# Nanobody design against a TPM domain-containing protein

This site on a TPM domain-containing protein from Pseudomonadota posed a mixed chemical problem. A strand offered backbone hydrogen bonds, while the helices and loops around it set hydrophobic side chains among amides and charges. A binder had to cover the nonpolar surface without burying polar groups unpaired.

Target sequence: MVNIKRWFRHAFMPPWRWRILFPQTVLGGIEKAVKHSEYQHGGELRFAVENALALGQVWQGISARQRAIEVFSNLRVWDTEQNSGVLIYVLLADREVHIVADRGIAKCVAQAEWDVVAEAMQKEYRRGDFLHGSLQGIERITVLLATYFPPGADNPNELSNKPVIVK

Starting nanobody: EVQLVESGGGLVQAGGSLRLSCAASGRTSGIKYIGWFRQAPGKERTFVARIRWSDGSTYYADSVKGRFTISRDNAKNTVYLQMNSLKPEDTAIYYCAALVDASSEFEEVYWGQGTQVTVSS

This is the structural model for those sequences.
């Protein structure tokens, strides 16, 4: 069933909204935090921001969580080496944050633990604190990853540390 | 700022061939990868193939290996997907996507609007 209020939120989301909330200083801070995080665990961490869904996807009833899973899958195919990874996904039109882990990590860390972090990030975002909320989220995810996936001797970085803007 | 336009879709009988094109325009400097994804009715969008811009290396989903070939035109910002030995299960909307190194701080992913491929038995 199509939620009409949701449809309008996505339809009328200004295409430049992400630039206001995640300016280069915020994105740079996120990139550095993800880079620093990788020294503390053996997994991979990515950060993605999407302004709004395509209206066909809203019509199909695609949830922000379903979209996060799709974006995670899509980002992993650009590089051919695949490590266990976690995606932080932000959908601005729905004002939702979702954290998605691949199967290897999901065996060790329950989705509920990621969801607690995502909820805390959403709370900071509602206050307008996008840099602070993002950095706190990355830090808490890093603790979870370091607990179950300590860094290896070579501590490889096989994925980009840059946040991704999904257009 | 990057626009991707797919073309070449259509109706074809099983065993036939189609060639899809993806034309990139706008600020195309910084393209790292261009690839193809597809979405069958009622299913999630899945990976098909991608080509790395720096060295032309290719990577394919297992379901299309040996049947599909991704390539680029060196003189154009255009990527092709040659689809041979098509099967009814290849029926989907095919989307072009680009990963772009937008700045020292972030990357962007752009999507085309898709082109329909229908393979009849």
């Amino acid at each position: 069933m199509v939620n009409i209020k949701r449809w309008f939120r996505h339809a009328f989301m200004p295409p430049w909204r992400w630039r206001i909330l995640f300016p280069q200083t915020v994105l740079g801070g996120i990139e550095k935090a993800v880079k620093h995080s990788e020294y503390q665990h053996g997994g991979e961490l990515r950060f993605a921001v999407e302004n709004a869904l395509a209206l066909g996807q809203v019509w199909q009833g695609i949830s922000a969580r379903q979209r996060a899973i799709e974006v995670f899958s899509n980002l992993r195919v650009w590089d051919t080496e695949q490590n266990s990874g976690v995606l932080i996904y932000v959908l601005l039109a729905d004002r939702e944050v979702h954290i998605v882990a691949d199967r290897g990590i999901a065996k060790c860390v329950a989705q509920a633990e990621w969801d607690v972090v995502a909820e805390a990030m959403q709370k900071e975002y509602r206050r307008g604190d996008f840099l602070h909320g993002s950095l706190q989220g990355i830090e808490r995810i890093t603790v979870l990853l370091a607990t179950y996936f300590p860094p290896g001797a070579d501590n490889p970085n096989e994925l980009s540390n840059k946040p991704v803007i999904v257009k | 700022e990057v626009q991707l336009v797919e073309s070449g879709g259509g109706l074809v009988q099983a065993g036939g061939s189609l060639r899809l094109s993806c034309a990139a325009s706008g600020r195309t400097s910084g393209i790292k990868y261009i690839g193809w994804f597809r979405q069958a009715p009622g299913k999630e969008r899945t990976f098909v193939a991608r080509i790395r811009w720096s060295d032309g290396s290719t990577y394919y989903a297992d379901s299309v290996k040996g049947r599909f070939t991704i390539s680029r035109d060196n003189a154009k910002n255009t990527v092709y997907l040659q689809m041979n030995s098509l099967k009814p299960e290849d029926t989907a909307i095919y989307y072009c996507a680009a990963l772009v190194d937008a700045s020292s701080e972030f990357e962007e992913v752009y999507w085309g609007q898709g082109t329909q491929v229908t393979v009849s038995s």

Numbering runs sequentially along each chain and follows no antibody scheme. All structures and outcomes were computed by predicting and scoring the interface, with nothing measured at the bench. In each round a script made substitutions in the incumbent, the best nanobody up to that point.

1. E105->N, F106->Y and V109->L, all in CDR3, were predicted to strengthen binding and were carried forward. Leucine kept the backbone hydrogen bonds to target I165 and K167, but lay against N74, W78 and V166 where valine had met V164. Its longer reach may have bridged strand and helix, though its contribution was not isolated. Binder N105 stayed on target L27 and G28, and the tyrosine retained target W18, L27, P163 and I165 while losing Q24.

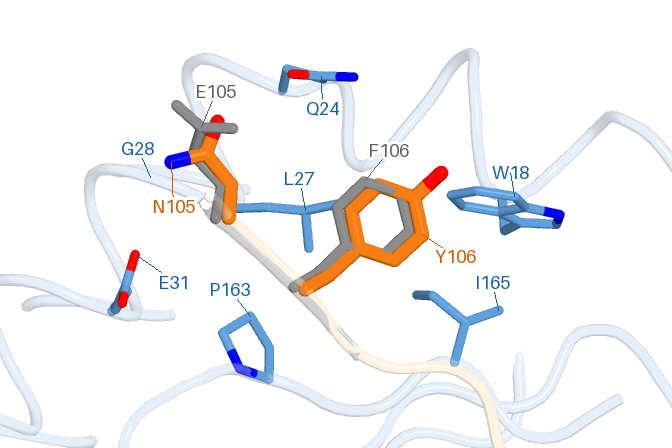
F106->Y and E105->N, with old side chains gray, new ones orange, and target residues including W18, L27 and G28 blue. Dashes in these pictures mark polar contacts in a single prediction; only those that persist from model to model count as bonds in the text.

2. Y106->V, L109->I and Y110->E were expected to reduce affinity sharply. Of the tyrosine's target partners, valine kept only I165, and isoleucine lost the backbone bonds to the target strand. A new salt bridge from binder E110 to target K167 apparently could not compensate.

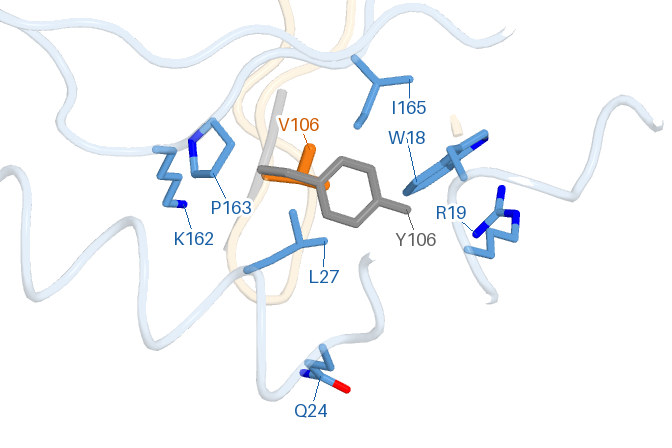
Y106->V beside target W18, L27, P163 and I165.

3. L99->I and A102->P in CDR3 were predicted to be beneficial, giving a new incumbent. Residue 99 still rested on target W78, and 102 remained without a stable partner. Binder N105 gained a hydrogen bond to target E31, and the backbone bond to target K162 passed from binder S103 to S104, suggesting an adjustment in loop shape.

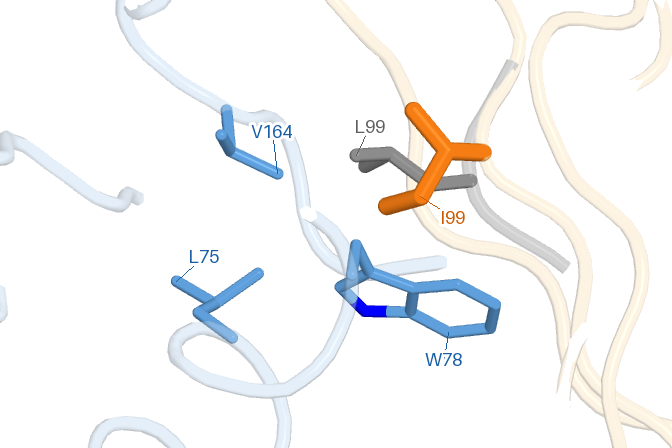
L99->I with target L75, W78 and V164.

4. Y59->N and I99->F were inferior by the score. Shortening CDR2 residue 59 removed its contact with target T80. Phenylalanine reached target V164 as well as W78, so either the added bulk fitted poorly or the CDR2 loss outweighed it.

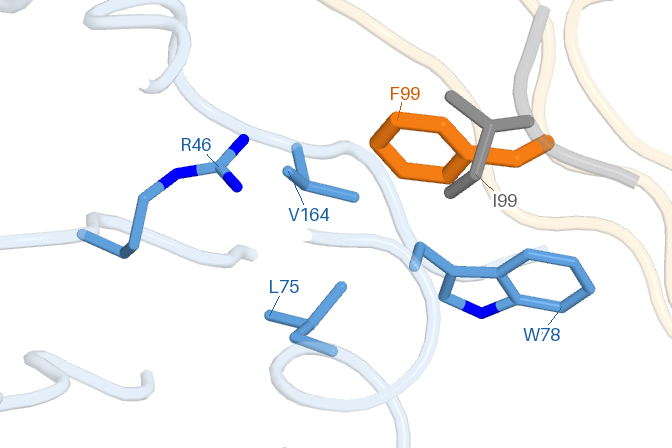
I99->F near target L75, W78 and V164.

5. G35->I, Y59->L and Y110->D were predicted to destabilize the complex greatly. In the incumbent, CDR1 glycine 35 grazed target W78, while the tyrosines lay against target T80 and K167. The variant could not be placed reliably, leaving no new contacts to explain the result.

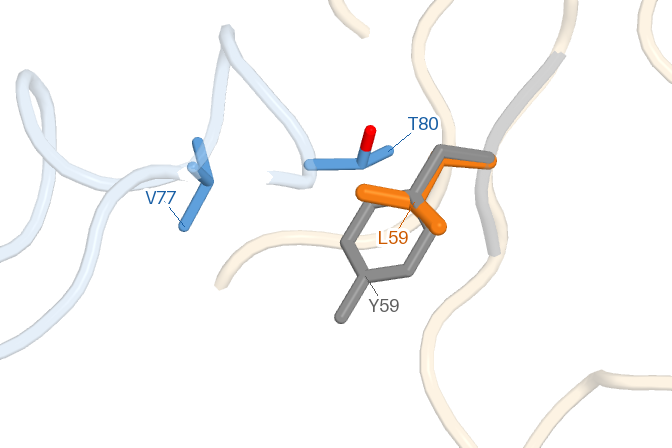
Y59->L overlaid on the earlier design's pose, near target V77 and T80.

6. R52->E, Y59->H and I99->L were predicted to weaken binding. Both CDR2 positions lost touch with target T80, and residue 99 exchanged packing on target W78 for a glancing contact with V164. The hydrogen bond between binder N105 and target E31 also disappeared.

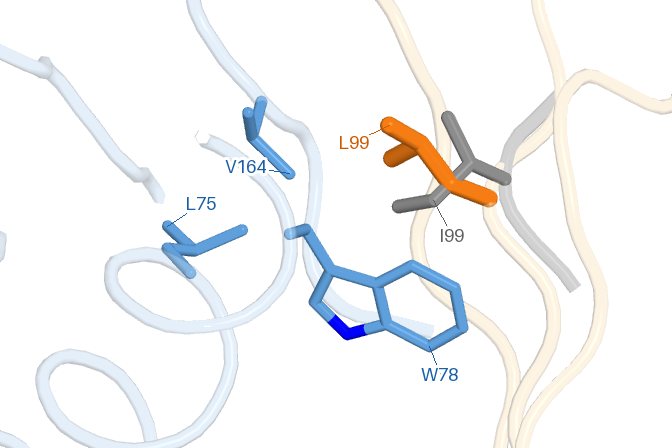
I99->L among target L75, W78 and V164.

7. R52->E, A97->T and I99->L were expected to enhance affinity, and this variant became the incumbent. Alanine had rested on target W78, whereas threonine hydrogen-bonded to N74. Binder Y33 likewise left W78 to bond with the side chain and backbone of target N74, and residue 99 moved onto target L75. Binder E52 had no lasting contact. Round 6 shared two of these substitutions, so the difference lay in gaining T97, keeping Y59, or both.

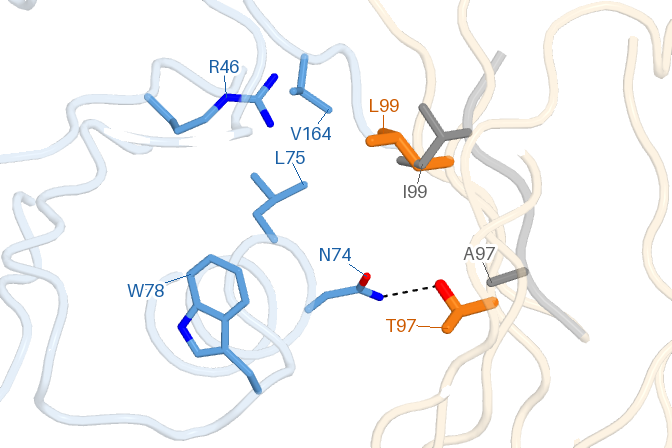
I99->L and A97->T with target N74, L75 and W78.

8. Y33->R, N105->E and L109->V were predicted to be strongly deleterious. In CDR1, arginine gave up the tyrosine's bonds to target N74 and lay on W78. Valine preserved the strand pairing but withdrew from target N74 and V166 to V164. Residue 105 kept its packing partners.

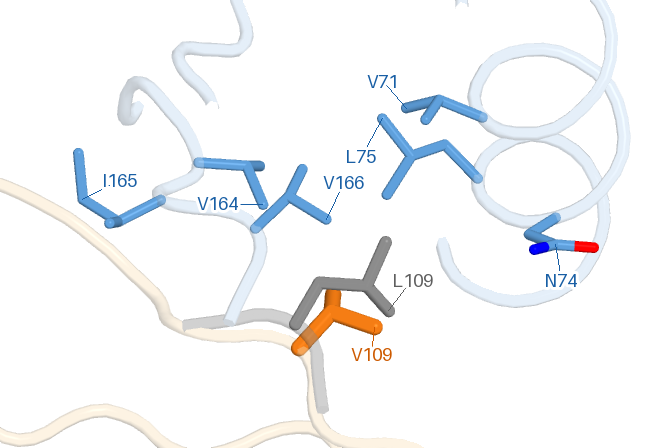
L109->V beside target N74, V164 and V166.

9. Y33->M and L109->V were far inferior by the score. Methionine, which has no hydroxyl, also settled on target W78, and valine again retreated to V164. The large loss thus recurred with binder N105 intact, pointing to the weakened hold around target N74.

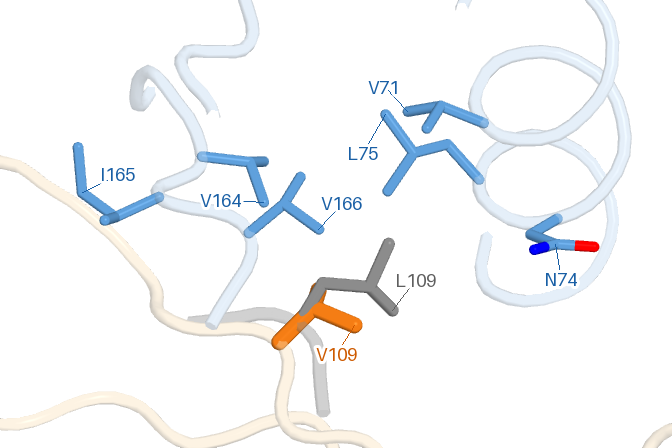
L109->V between target L75 and the V164 to V166 strand.

10. L99->P, S103->T and E108->D were expected to reduce affinity severely. The leucine had contacted target L75, the glutamate had formed a salt bridge with target K167, and the serine had no regular partner. No dependable binding geometry emerged. Proline may have distorted CDR3, or aspartate may have been too short.

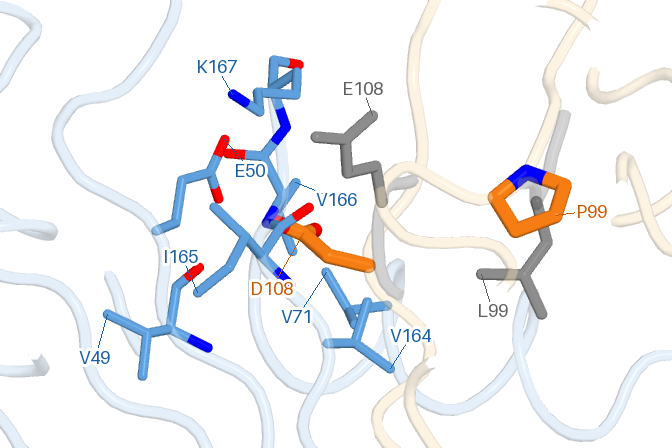
E108->D and L99->P superimposed on the earlier design's pose, with target V164 to K167.

11. E52->R, T97->A and L109->V were predicted to weaken binding markedly. Residue 52 still lacked a consistent partner. Alanine returned to target W78 and valine to V164, and binder Y33, though unchanged, swung from target N74 back to W78. The contacts around N74 therefore seemed to depend on one another.

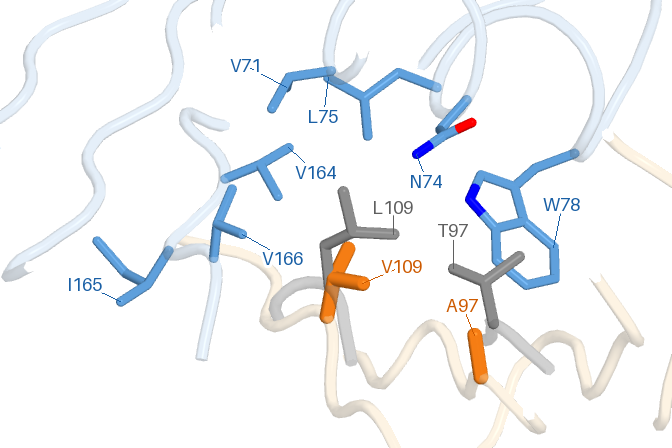
L109->V and T97->A with target N74, W78 and V164.

12. N105->S, Y106->E and L109->K were predicted to destabilize the complex substantially. The modelled arrangement was too uncertain to interpret. Plausibly, charges were costly where tyrosine had covered target W18 and L27 and leucine had met V166, since burial strips a charge of its water.

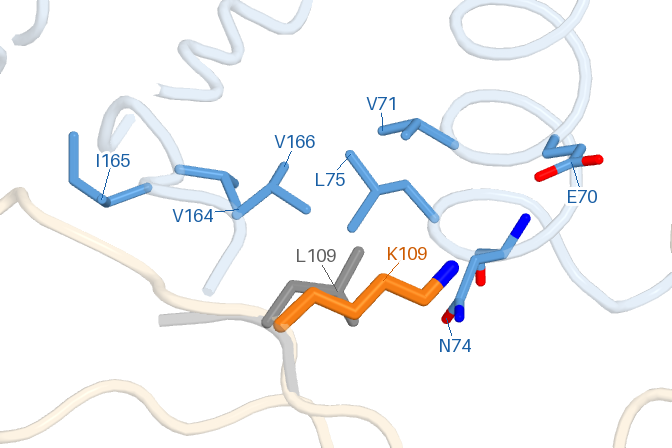
L109->K laid onto the earlier design's pose, near target N74, L75 and V166.

13. Y33->H, S104->Y and Y106->L were much inferior by the score. Histidine only brushed target N74, losing the hydrogen bonds. Residue 104 kept its backbone bond to target K162 but lost the bond to Q24, and leucine no longer reached target P163. Any of these losses could have contributed.

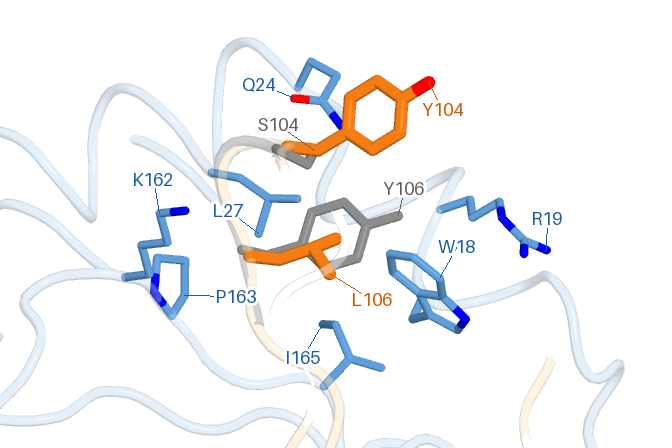
Y106->L and S104->Y with target W18, Q24, K162 and P163.

14. Y106->F, E108->M and L109->I were predicted to be highly deleterious. Phenylalanine kept the tyrosine's partners, isoleucine added target L75 and V164, and methionine added target W18 and I165 while forfeiting the K167 salt bridge. Packing alone did not explain the drop. The missing charge or hydroxyl may have mattered, as may a lost bond from binder R50 to the target N74 backbone.

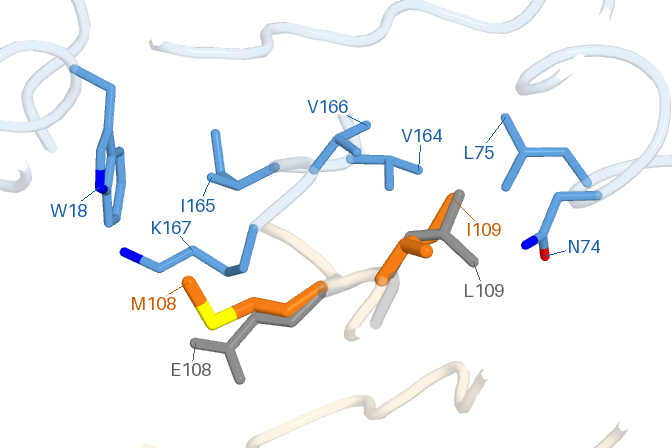
L109->I and E108->M near target W18, N74, I165 and K167.

15. S104->R, N105->T and E107->N were expected to reduce affinity greatly. The incumbent's serine had bonded to target Q24, its asparagine had lain on L27 and G28, and its glutamate had paired with target R46. Removing that salt bridge was a possible cause, but the variant yielded no trustworthy structure.

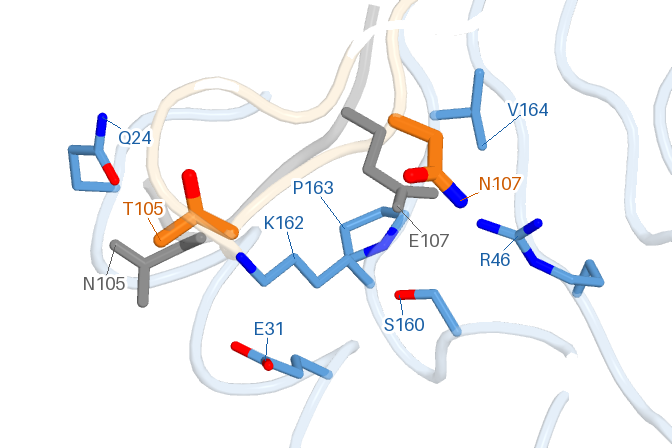
E107->N and N105->T overlaid on the earlier design's pose, with target Q24, E31 and R46.

16. L99->I, D101->S and Y106->R were predicted to weaken binding drastically. Serine removed the charge that had paired with target K162, and arginine replaced the ring on the hydrophobic patch around target W18. Either could have been responsible, although the nanobody's placement remained unresolved.

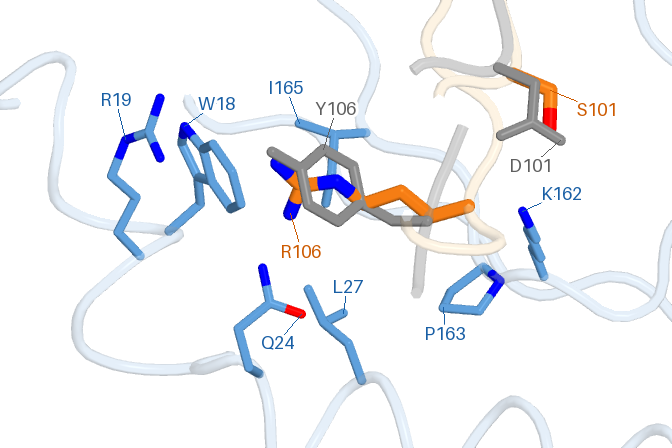
Y106->R and D101->S set on the earlier design's pose, beside target W18, L27 and K162.

The best design came from round 7 and was far superior to the start by the score, with a confidently predicted interface. It carried R52->E, A97->T, A102->P, E105->N, F106->Y and V109->L, while position 99 had returned to leucine.

Final nanobody: EVQLVESGGGLVQAGGSLRLSCAASGRTSGIKYIGWFRQAPGKERTFVARIEWSDGSTYYADSVKGRFTISRDNAKNTVYLQMNSLKPEDTAIYYCTALVDPSSNYEELYWGQGTQVTVSS

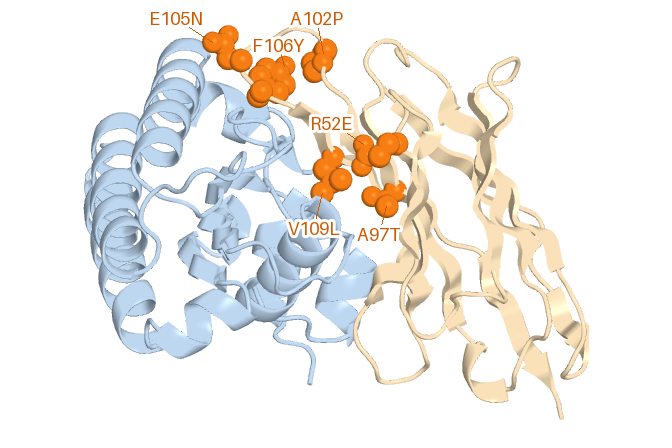
The final complex, with the target pale blue, the binder pale orange and side chains differing from the start as orange spheres.

The predictions favored a CDR3 that paired with the target's P163 to K167 backbone through binder positions 107 and 109. Around this pairing they favored tyrosine at 106 against target W18, L27, P163 and I165, and leucine at 109 reaching target N74 and V166. Hydroxyl-bearing Y33 and T97 on the binder suited target N74, and acidic D101, E107 and E108 matched target K162, R46 and K167, respectively.

The predictions argued against valine, isoleucine or lysine at binder position 109, nonaromatic residues at 106, replacing Y33, and shortening or neutralizing those acids. Extra nonpolar contact was no guarantee of a better score. Because every round combined substitutions, each of these preferences remained an inference.